# Nanobody variants against a bacterial nucleotidyl transferase domain

The binder covers a stretch of β-sheet, its flanking helices and the C-terminal tail of the target, a bacterial polymerase nucleotidyl transferase domain-containing protein. This surface mixes nonpolar and charged side chains with exposed backbone.

Target sequence: MVNFADIQKVARRLGDAAQAESVILFGSYARGNSTQNSDVDFLVIAPSKLPRFKRSRELYQLFKPYFFGMDILVYTPEEVKQDSSNPLSFVASIIKEGKVVYAQGI

Starting nanobody (VHH): EVQLVESGGGLVQPGGSLTLSCAASGFTFRIDVMAWYRQAPGKKRELVAGIFNSGQFRYMDSVKGRFTISRDNAKNSVYLQMNSLRAEDTAVYYCAALTVFENRRYYWGQGTLVTVSS

A model of the two together, with the target as the first chain:
Amino acid sequence: MVNFADIQKVARRLGDAAQAESVILFGSYARGNSTQNSDVDFLVIAPSKLPRFKRSRELYQLFKPYFFGMDILVYTPEEVKQDSSNPLSFVASIIKEGKVVYAQGI
Amino acid sequence: EVQLVESGGGLVQPGGSLTLSCAASGFTFRIDVMAWYRQAPGKKRELVAGIFNSGQFRYMDSVKGRFTISRDNAKNSVYLQMNSLRAEDTAVYYCAALTVFENRRYYWGQGTLVTVSS
């Protein structure tokens, strides 16, 4: 099981590297029902000119040997705003369970 | 209408203690982070402490071990316990709230003055 202090350290490094507005913990670790096999799920909200599927590659490389499995998704602030009104969207699910673990300027 | 109202500021001697309070009202959406900032005359506003809805805390280095941030969800309030106060802690202290999902926006209180003087 990954402890929360390590999750916080990763979130800070992700936020700084991506110049993110925020980083959100979601999935089983945010719900409190993670197992030994659970990856830690991060949503990084940051500006990007890349297609969504390309945005996370450089972020994964920051943790090249890393202590735990993680999933890193990068959405732009505009995508989050657009998707938050659709209850079937991925963003809507994160609103229900997600926890902010990094915020720019805080 | 959204409001953040600070209280608890005042004049205190070096080494003394104060508790600042901030009550949030009028929010129809989740507040993801609450924080305290301060601004001394002629200086930029700086983060003092923050508390995230994840349970995470952050403190500026000069206040670590002296200040404690806490949150009362039932009262929709955030507090800053300030111990071992120093002259350099003199500033206007501002409560801030950050929302992420409804609008990426900071909301600010009007501030409360803390003066640390002999």

Numbering runs sequentially along each chain, without an antibody scheme. Every structure and outcome here reflects a computed view of the interface, not an experimental measurement. Each mutant is made from the best design so far, and a replacement is carried forward only where stated.

## 1. p.Phe52Leu

The predicted grip of the p.Phe52Leu mutant on the target loosens. Phe52, in the binder's CDR2, lies against target Val100, Tyr102, Ala103 and Ile106. With leucine, the binder cannot be placed reliably. Leucine is still nonpolar, but probably lacks the broad face needed to span strand and tail.

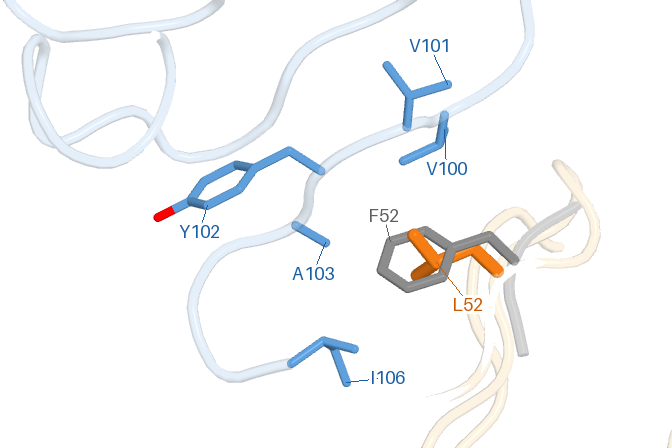
The p.Phe52Leu site, with the old side chain gray, the new one orange, and target Val100 to Ala103 and Ile106 blue. In every panel, a dashed line is a polar contact in that particular model; the text follows the consensus of the predictions, so the two can differ.

## 2. p.Arg58Asn

In predicted binding, p.Arg58Asn makes the binder inferior to the best design so far. CDR2 Arg58 touches target Ile106 and hydrogen-bonds to its backbone, despite sitting near the positive target Arg12. Asparagine removes that like-charge pairing, yet no dependable complex emerges. It may be too short to reach the tail.

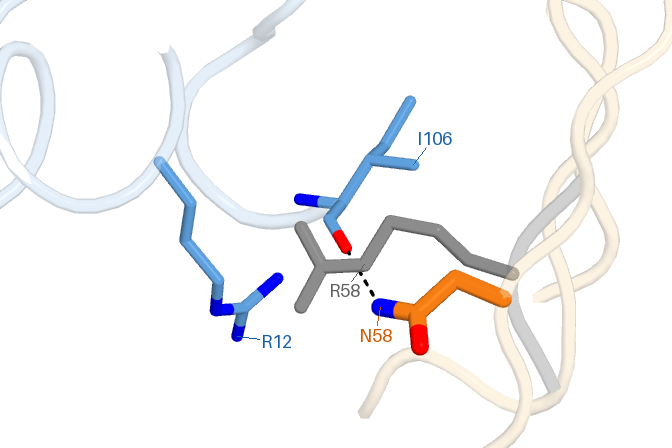
Replacement p.Arg58Asn beside target Arg12 and Ile106.

## 3. p.Val33Tyr

When p.Val33Tyr is introduced, modelled binding is weakened. Val33 in CDR1 rests against target Ile106, whereas the tyrosine mutant's position on the target is uncertain. A phenol ring plausibly crowds the space that the tail occupies.

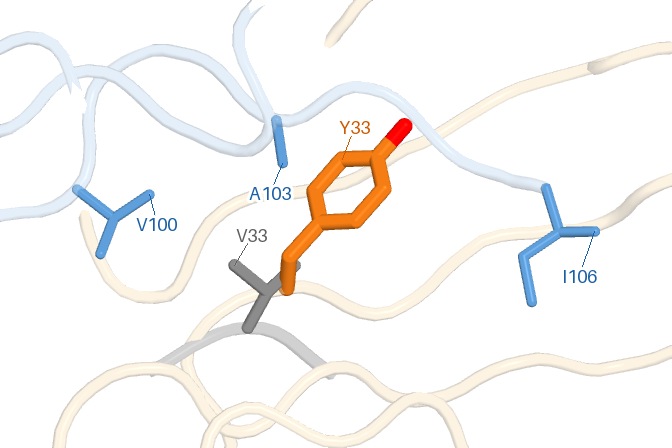
Replacement p.Val33Tyr with target Val100, Ala103 and Ile106.

## 4. p.Gln56Phe

With p.Gln56Phe, the computed verdict for binding is improvement. Gln56 in CDR2 touches only target Gln8. Phenylalanine keeps that contact and adds target Phe4 and Ile7 on the same helix, plus Val101 on the sheet. The ring appears to cover a nonpolar patch that a polar amide suits poorly. Phe56 is carried forward.

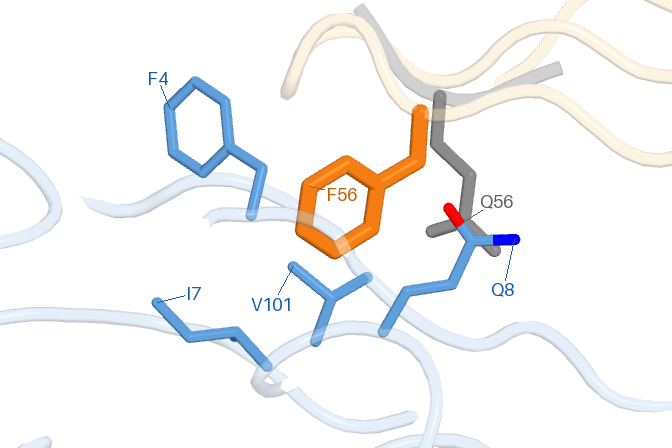
Replacement p.Gln56Phe among target Phe4, Ile7, Gln8 and Val101.

## 5. p.Val33Trp

Predicted binding with p.Val33Trp worsens sharply. The compact valine that meets target Ile106 gives way to a bulky indole, and the binder finds no convincing placement. Together with the tyrosine result, this suggests little spare room at this CDR1 position.

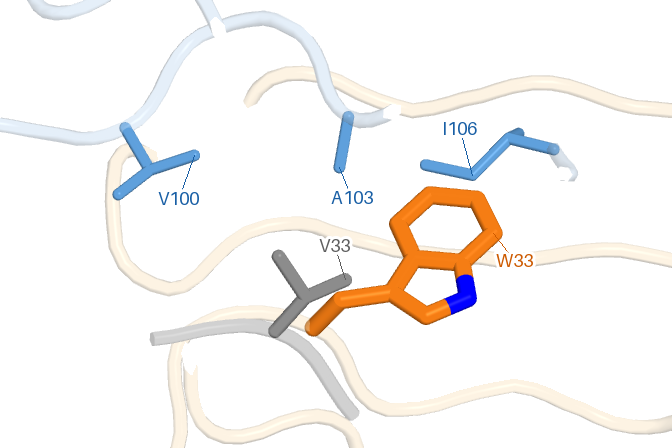
Replacement p.Val33Trp near target Val100, Ala103 and Ile106.

## 6. p.Glu102Gly

The computed effect of p.Glu102Gly on binding is essentially null. Neither glutamate nor glycine at this CDR3 position makes a lasting contact with the target, which may be why losing the side chain costs little in this design. Glu102 stays.

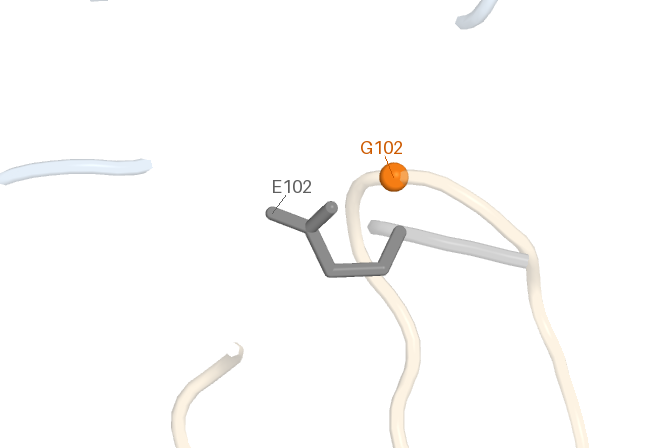
The p.Glu102Gly site, with no target residue close enough to draw.

## 7. p.Phe52Ile

The modelled hold of the p.Phe52Ile mutant on the target loosens greatly. Binder Phe52 now contacts target Val101 as well as Val100, Tyr102, Ala103 and Ile106. Isoleucine leaves no trustworthy arrangement to inspect. Both aliphatic replacements fall short, so the flat ring probably matters beyond hydrophobicity alone.

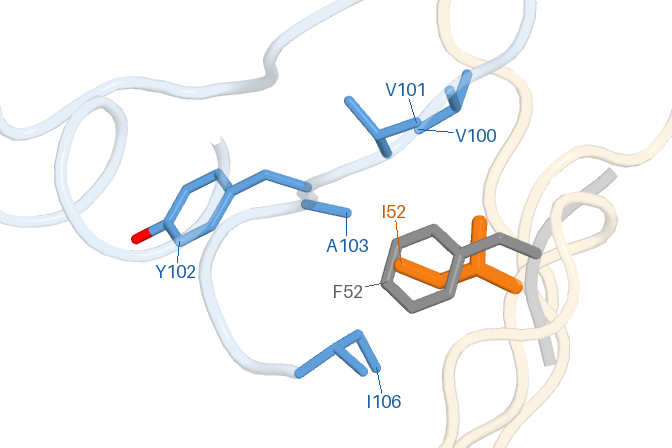
Replacement p.Phe52Ile with target Val100 to Ala103 and Ile106.

## 8. p.Arg104Leu

For binding the target, p.Arg104Leu is predicted to be superior to the best design so far. Arg104 in CDR3 leans on target Glu21, forms a salt bridge with it and hydrogen-bonds to its backbone. Leucine gives up the salt bridge, but bonds to Glu21 through its own backbone and touches both Glu21 and target Gln104.

Elsewhere, binder Arg30 gains a hydrogen bond to the backbone of target Lys96. Binder Tyr37 and Leu98 come against target Ile106, while binder Tyr106 leaves it. This resettling may outweigh the lost charge pair, since exposed salt bridges often contribute little. Leu104 is carried forward.

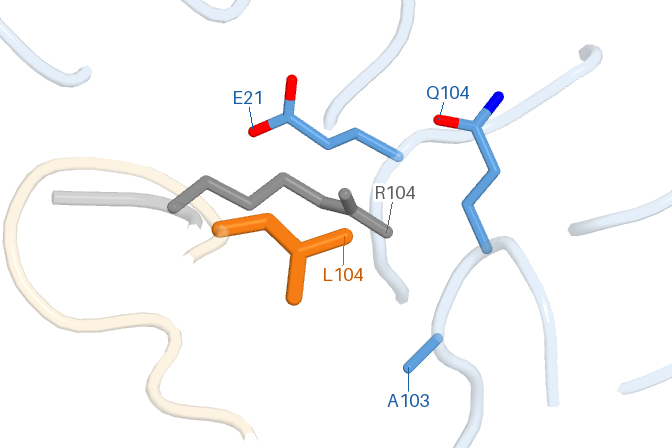
Replacement p.Arg104Leu beside target Glu21, Ala103 and Gln104.

## 9. p.Arg58Glu

When p.Arg58Glu enters the best design so far, predicted binding is greatly weakened. Binder Arg58 lies against target Arg12 and Ile106 and bonds to the latter's backbone. Glutamate could in principle pair with Arg12, but the mutant has no well-defined bound position. As with asparagine, losing a long hydrogen-bond donor seems to matter more than relieving repulsion.

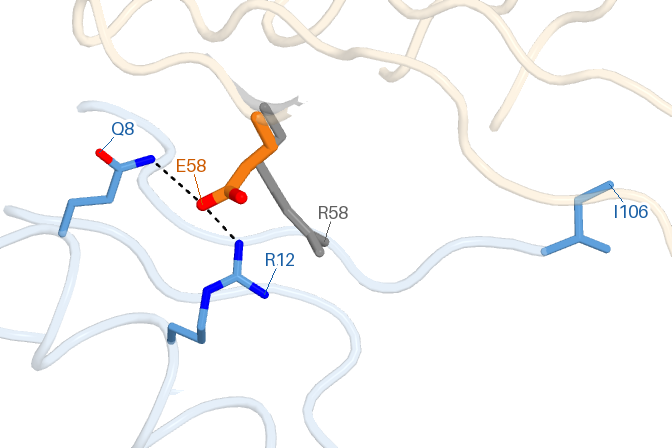
Replacement p.Arg58Glu with target Gln8, Arg12 and Ile106.

## 10. p.Phe56Ile

If p.Phe56Ile is introduced, no real change in binding is expected. Isoleucine retains the ring's contacts with target Phe4, Gln8 and Val101, losing only Ile7. A branched nonpolar side chain apparently covers enough of this patch. Phe56 stays.

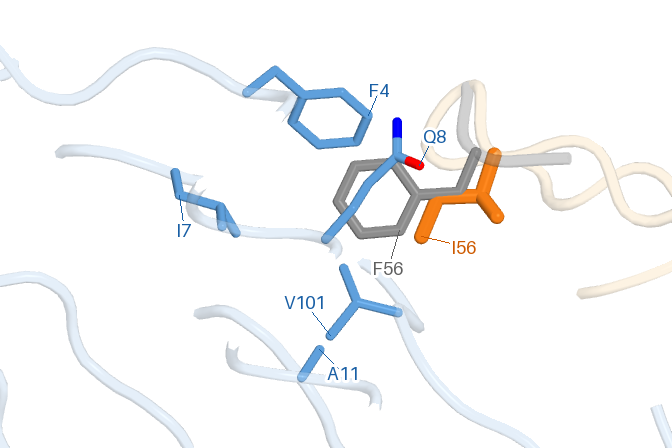
Replacement p.Phe56Ile among target Phe4, Ile7, Gln8, Ala11 and Val101.

## 11. p.Phe56Trp

Modelled binding with p.Phe56Trp worsens. Tryptophan still meets target Phe4 and Gln8 but loses Ile7 and Val101, and binder Ser54 loses its hydrogen bond to the backbone of target Val100. The indole may be too large to settle between helix and sheet as phenylalanine and isoleucine do.

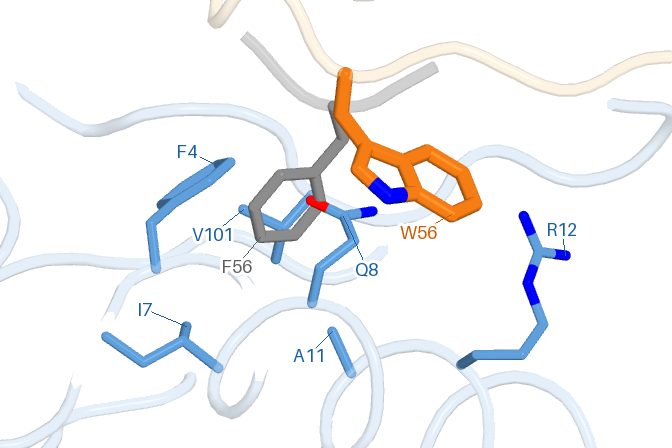
Replacement p.Phe56Trp with target Phe4, Ile7, Gln8, Ala11, Arg12 and Val101.

## 12. p.Ser54Arg

The predicted effect of p.Ser54Arg on binding is strongly unfavorable. Ser54 in CDR2 sits against target Lys99 and hydrogen-bonds to the backbone of target Val100. Arginine holds no consistent contact, and framework Tyr37 parts from target Ile106. A long cation probably fits badly so close to the strand and its lysine.

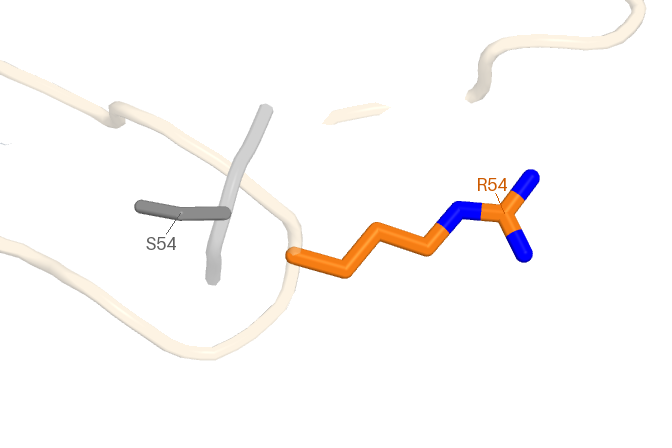
The p.Ser54Arg site, with the old binder laid onto the new pose and no target residue close enough to draw.

## 13. p.Phe57Thr

The computed grip of the p.Phe57Thr mutant tightens. Before and after, this CDR2 residue hydrogen-bonds to target Gln8 through its own backbone, so the contacts do not explain the gain. Threonine favors extended backbone and might support the local shape. Thr57 is carried forward.

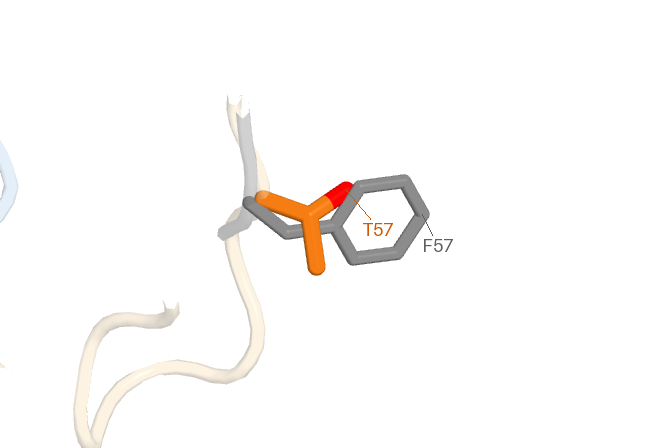
The p.Phe57Thr site, with no target residue within drawing distance.

## 14. p.Glu102Gly

Made now alongside Leu104 and Thr57, p.Glu102Gly leaves the binder far inferior to the best design so far in predicted binding. Glu102 has no persistent partner, while glycine only grazes target Val80, Lys81 and Ser84. Binder Leu104 also loses its contact with target Gln104.

The same replacement is neutral in mutant 6, so its effect seems to depend on the surrounding sequence. Added flexibility may unsettle this version of CDR3, though the contacts hardly explain so large a drop.

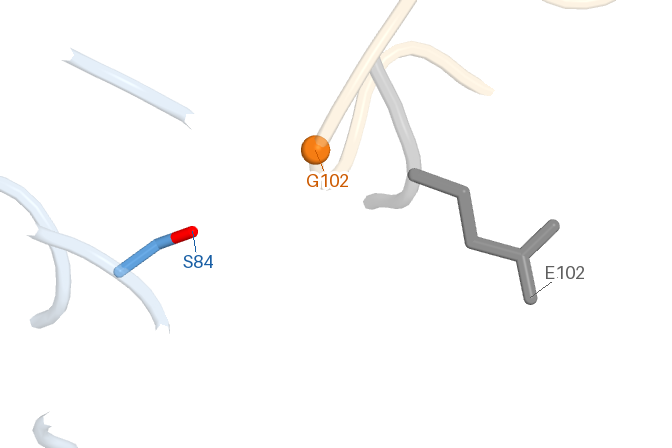
Replacement p.Glu102Gly near target Ser84.

## 15. p.Ser54Gly

Introducing p.Ser54Gly greatly weakens computed binding. Glycine keeps neither serine's contact with target Lys99 nor its bond to the target Val100 backbone, and binder Tyr37 again leaves target Ile106. Since both a larger and a smaller residue fare badly, serine's short hydroxyl-bearing side chain is probably what counts.

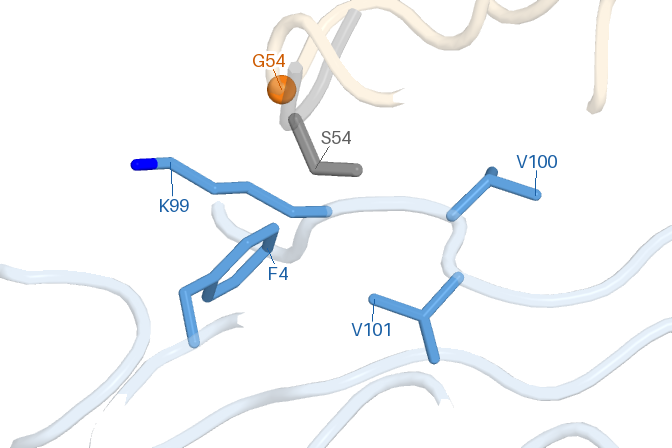
Replacement p.Ser54Gly with target Phe4, Lys99, Val100 and Val101.

## 16. p.Val100Tyr

For p.Val100Tyr, the modelled verdict on binding is severe impairment. The binder's Val100, in CDR3, touches the target's Val100. Tyrosine instead reaches target Ile24, Ile45, Val80 and Ile95, while binder Leu104 loses target Gln104. More neighbors need not mean a better fit, and the ring may pull the loop out of position.

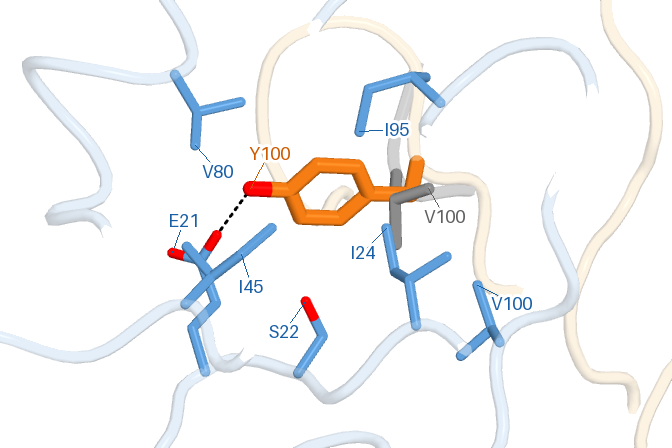
Binder replacement p.Val100Tyr among target residues including Ile24, Ile45, Val80, Ile95 and Val100.

## 17. p.Asp32Phe

Binding with p.Asp32Phe is predicted to worsen greatly. Asp32 in CDR1 rests on target Val100, but phenylalanine finds no stable partner. Binder Val33 picks up target Val100, and binder Asn53 gains target Lys99 and a bond to the Gly98 backbone.

In exchange, binder Arg30 and Tyr106 lose their hydrogen bonds to the backbones of target Ile95 and Gln104, respectively, and binder Tyr37 leaves target Ile106. The added bulk seems to shift the whole interface.

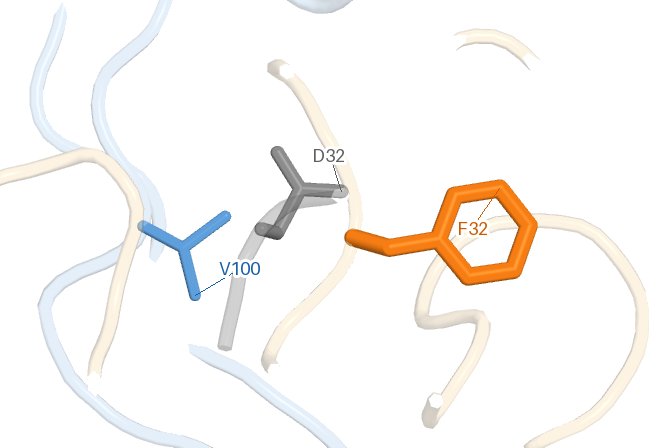
Replacement p.Asp32Phe beside target Val100.

## 18. p.Ser54Arg

With Thr57 present, the computed effect of p.Ser54Arg on binding is again strongly unfavorable. Serine engages target Lys99 and the Val100 backbone, whereas this time the arginine mutant cannot be positioned with any certainty. This supports the inference that the site favors a small hydrogen-bonding side chain.

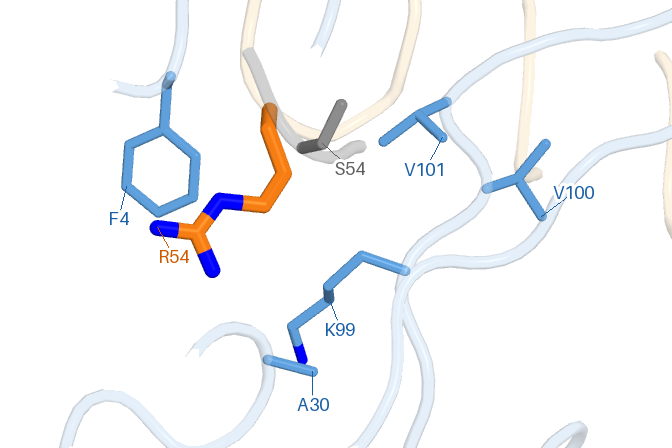
Replacement p.Ser54Arg with target Phe4, Ala30, Lys99, Val100 and Val101.

## The final design

The best design overall combines p.Gln56Phe, p.Phe57Thr and p.Arg104Leu. Its predicted binding is far better than that of the start, and confidence in its modelled interface is moderate.

Final sequence: EVQLVESGGGLVQPGGSLTLSCAASGFTFRIDVMAWYRQAPGKKRELVAGIFNSGFTRYMDSVKGRFTISRDNAKNSVYLQMNSLRAEDTAVYYCAALTVFENLRYYWGQGTLVTVSS

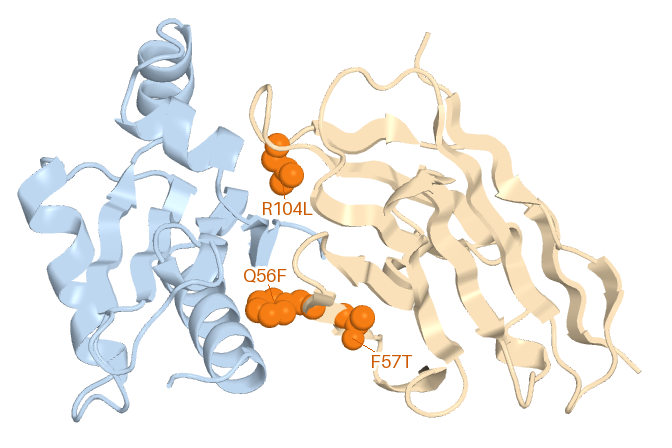
The final complex, with the target pale blue, the binder pale orange and side chains that differ from the start as orange spheres.

## What this target wants from a binder

The predictions favor a binder that covers the target's last strand and surrounds its terminal Ile106. CDR2 carries much of this interface. It does best with an aromatic ring at 52, serine at 54 for the strand backbone, and arginine at 58 for the tail, despite the like charge nearby. Phenylalanine or isoleucine at 56 suits the patch between helix and sheet, and threonine is preferred to phenylalanine at 57.

Binder Val33, Tyr37, Leu47 and Leu98 enclose target Ile106, while binder Arg30, Tyr37 and Tyr106 hydrogen-bond to target backbone. At binder position 104, leucine is favored over a salt-bridging arginine.

The predictions disfavor aromatic bulk at binder positions 32, 33 and 100, tryptophan at 56, and leucine or isoleucine at 52. They also argue against giving up the hydrogen bonds of Ser54 or Arg58, and against glycine at 102 once Leu104 and Thr57 are in place.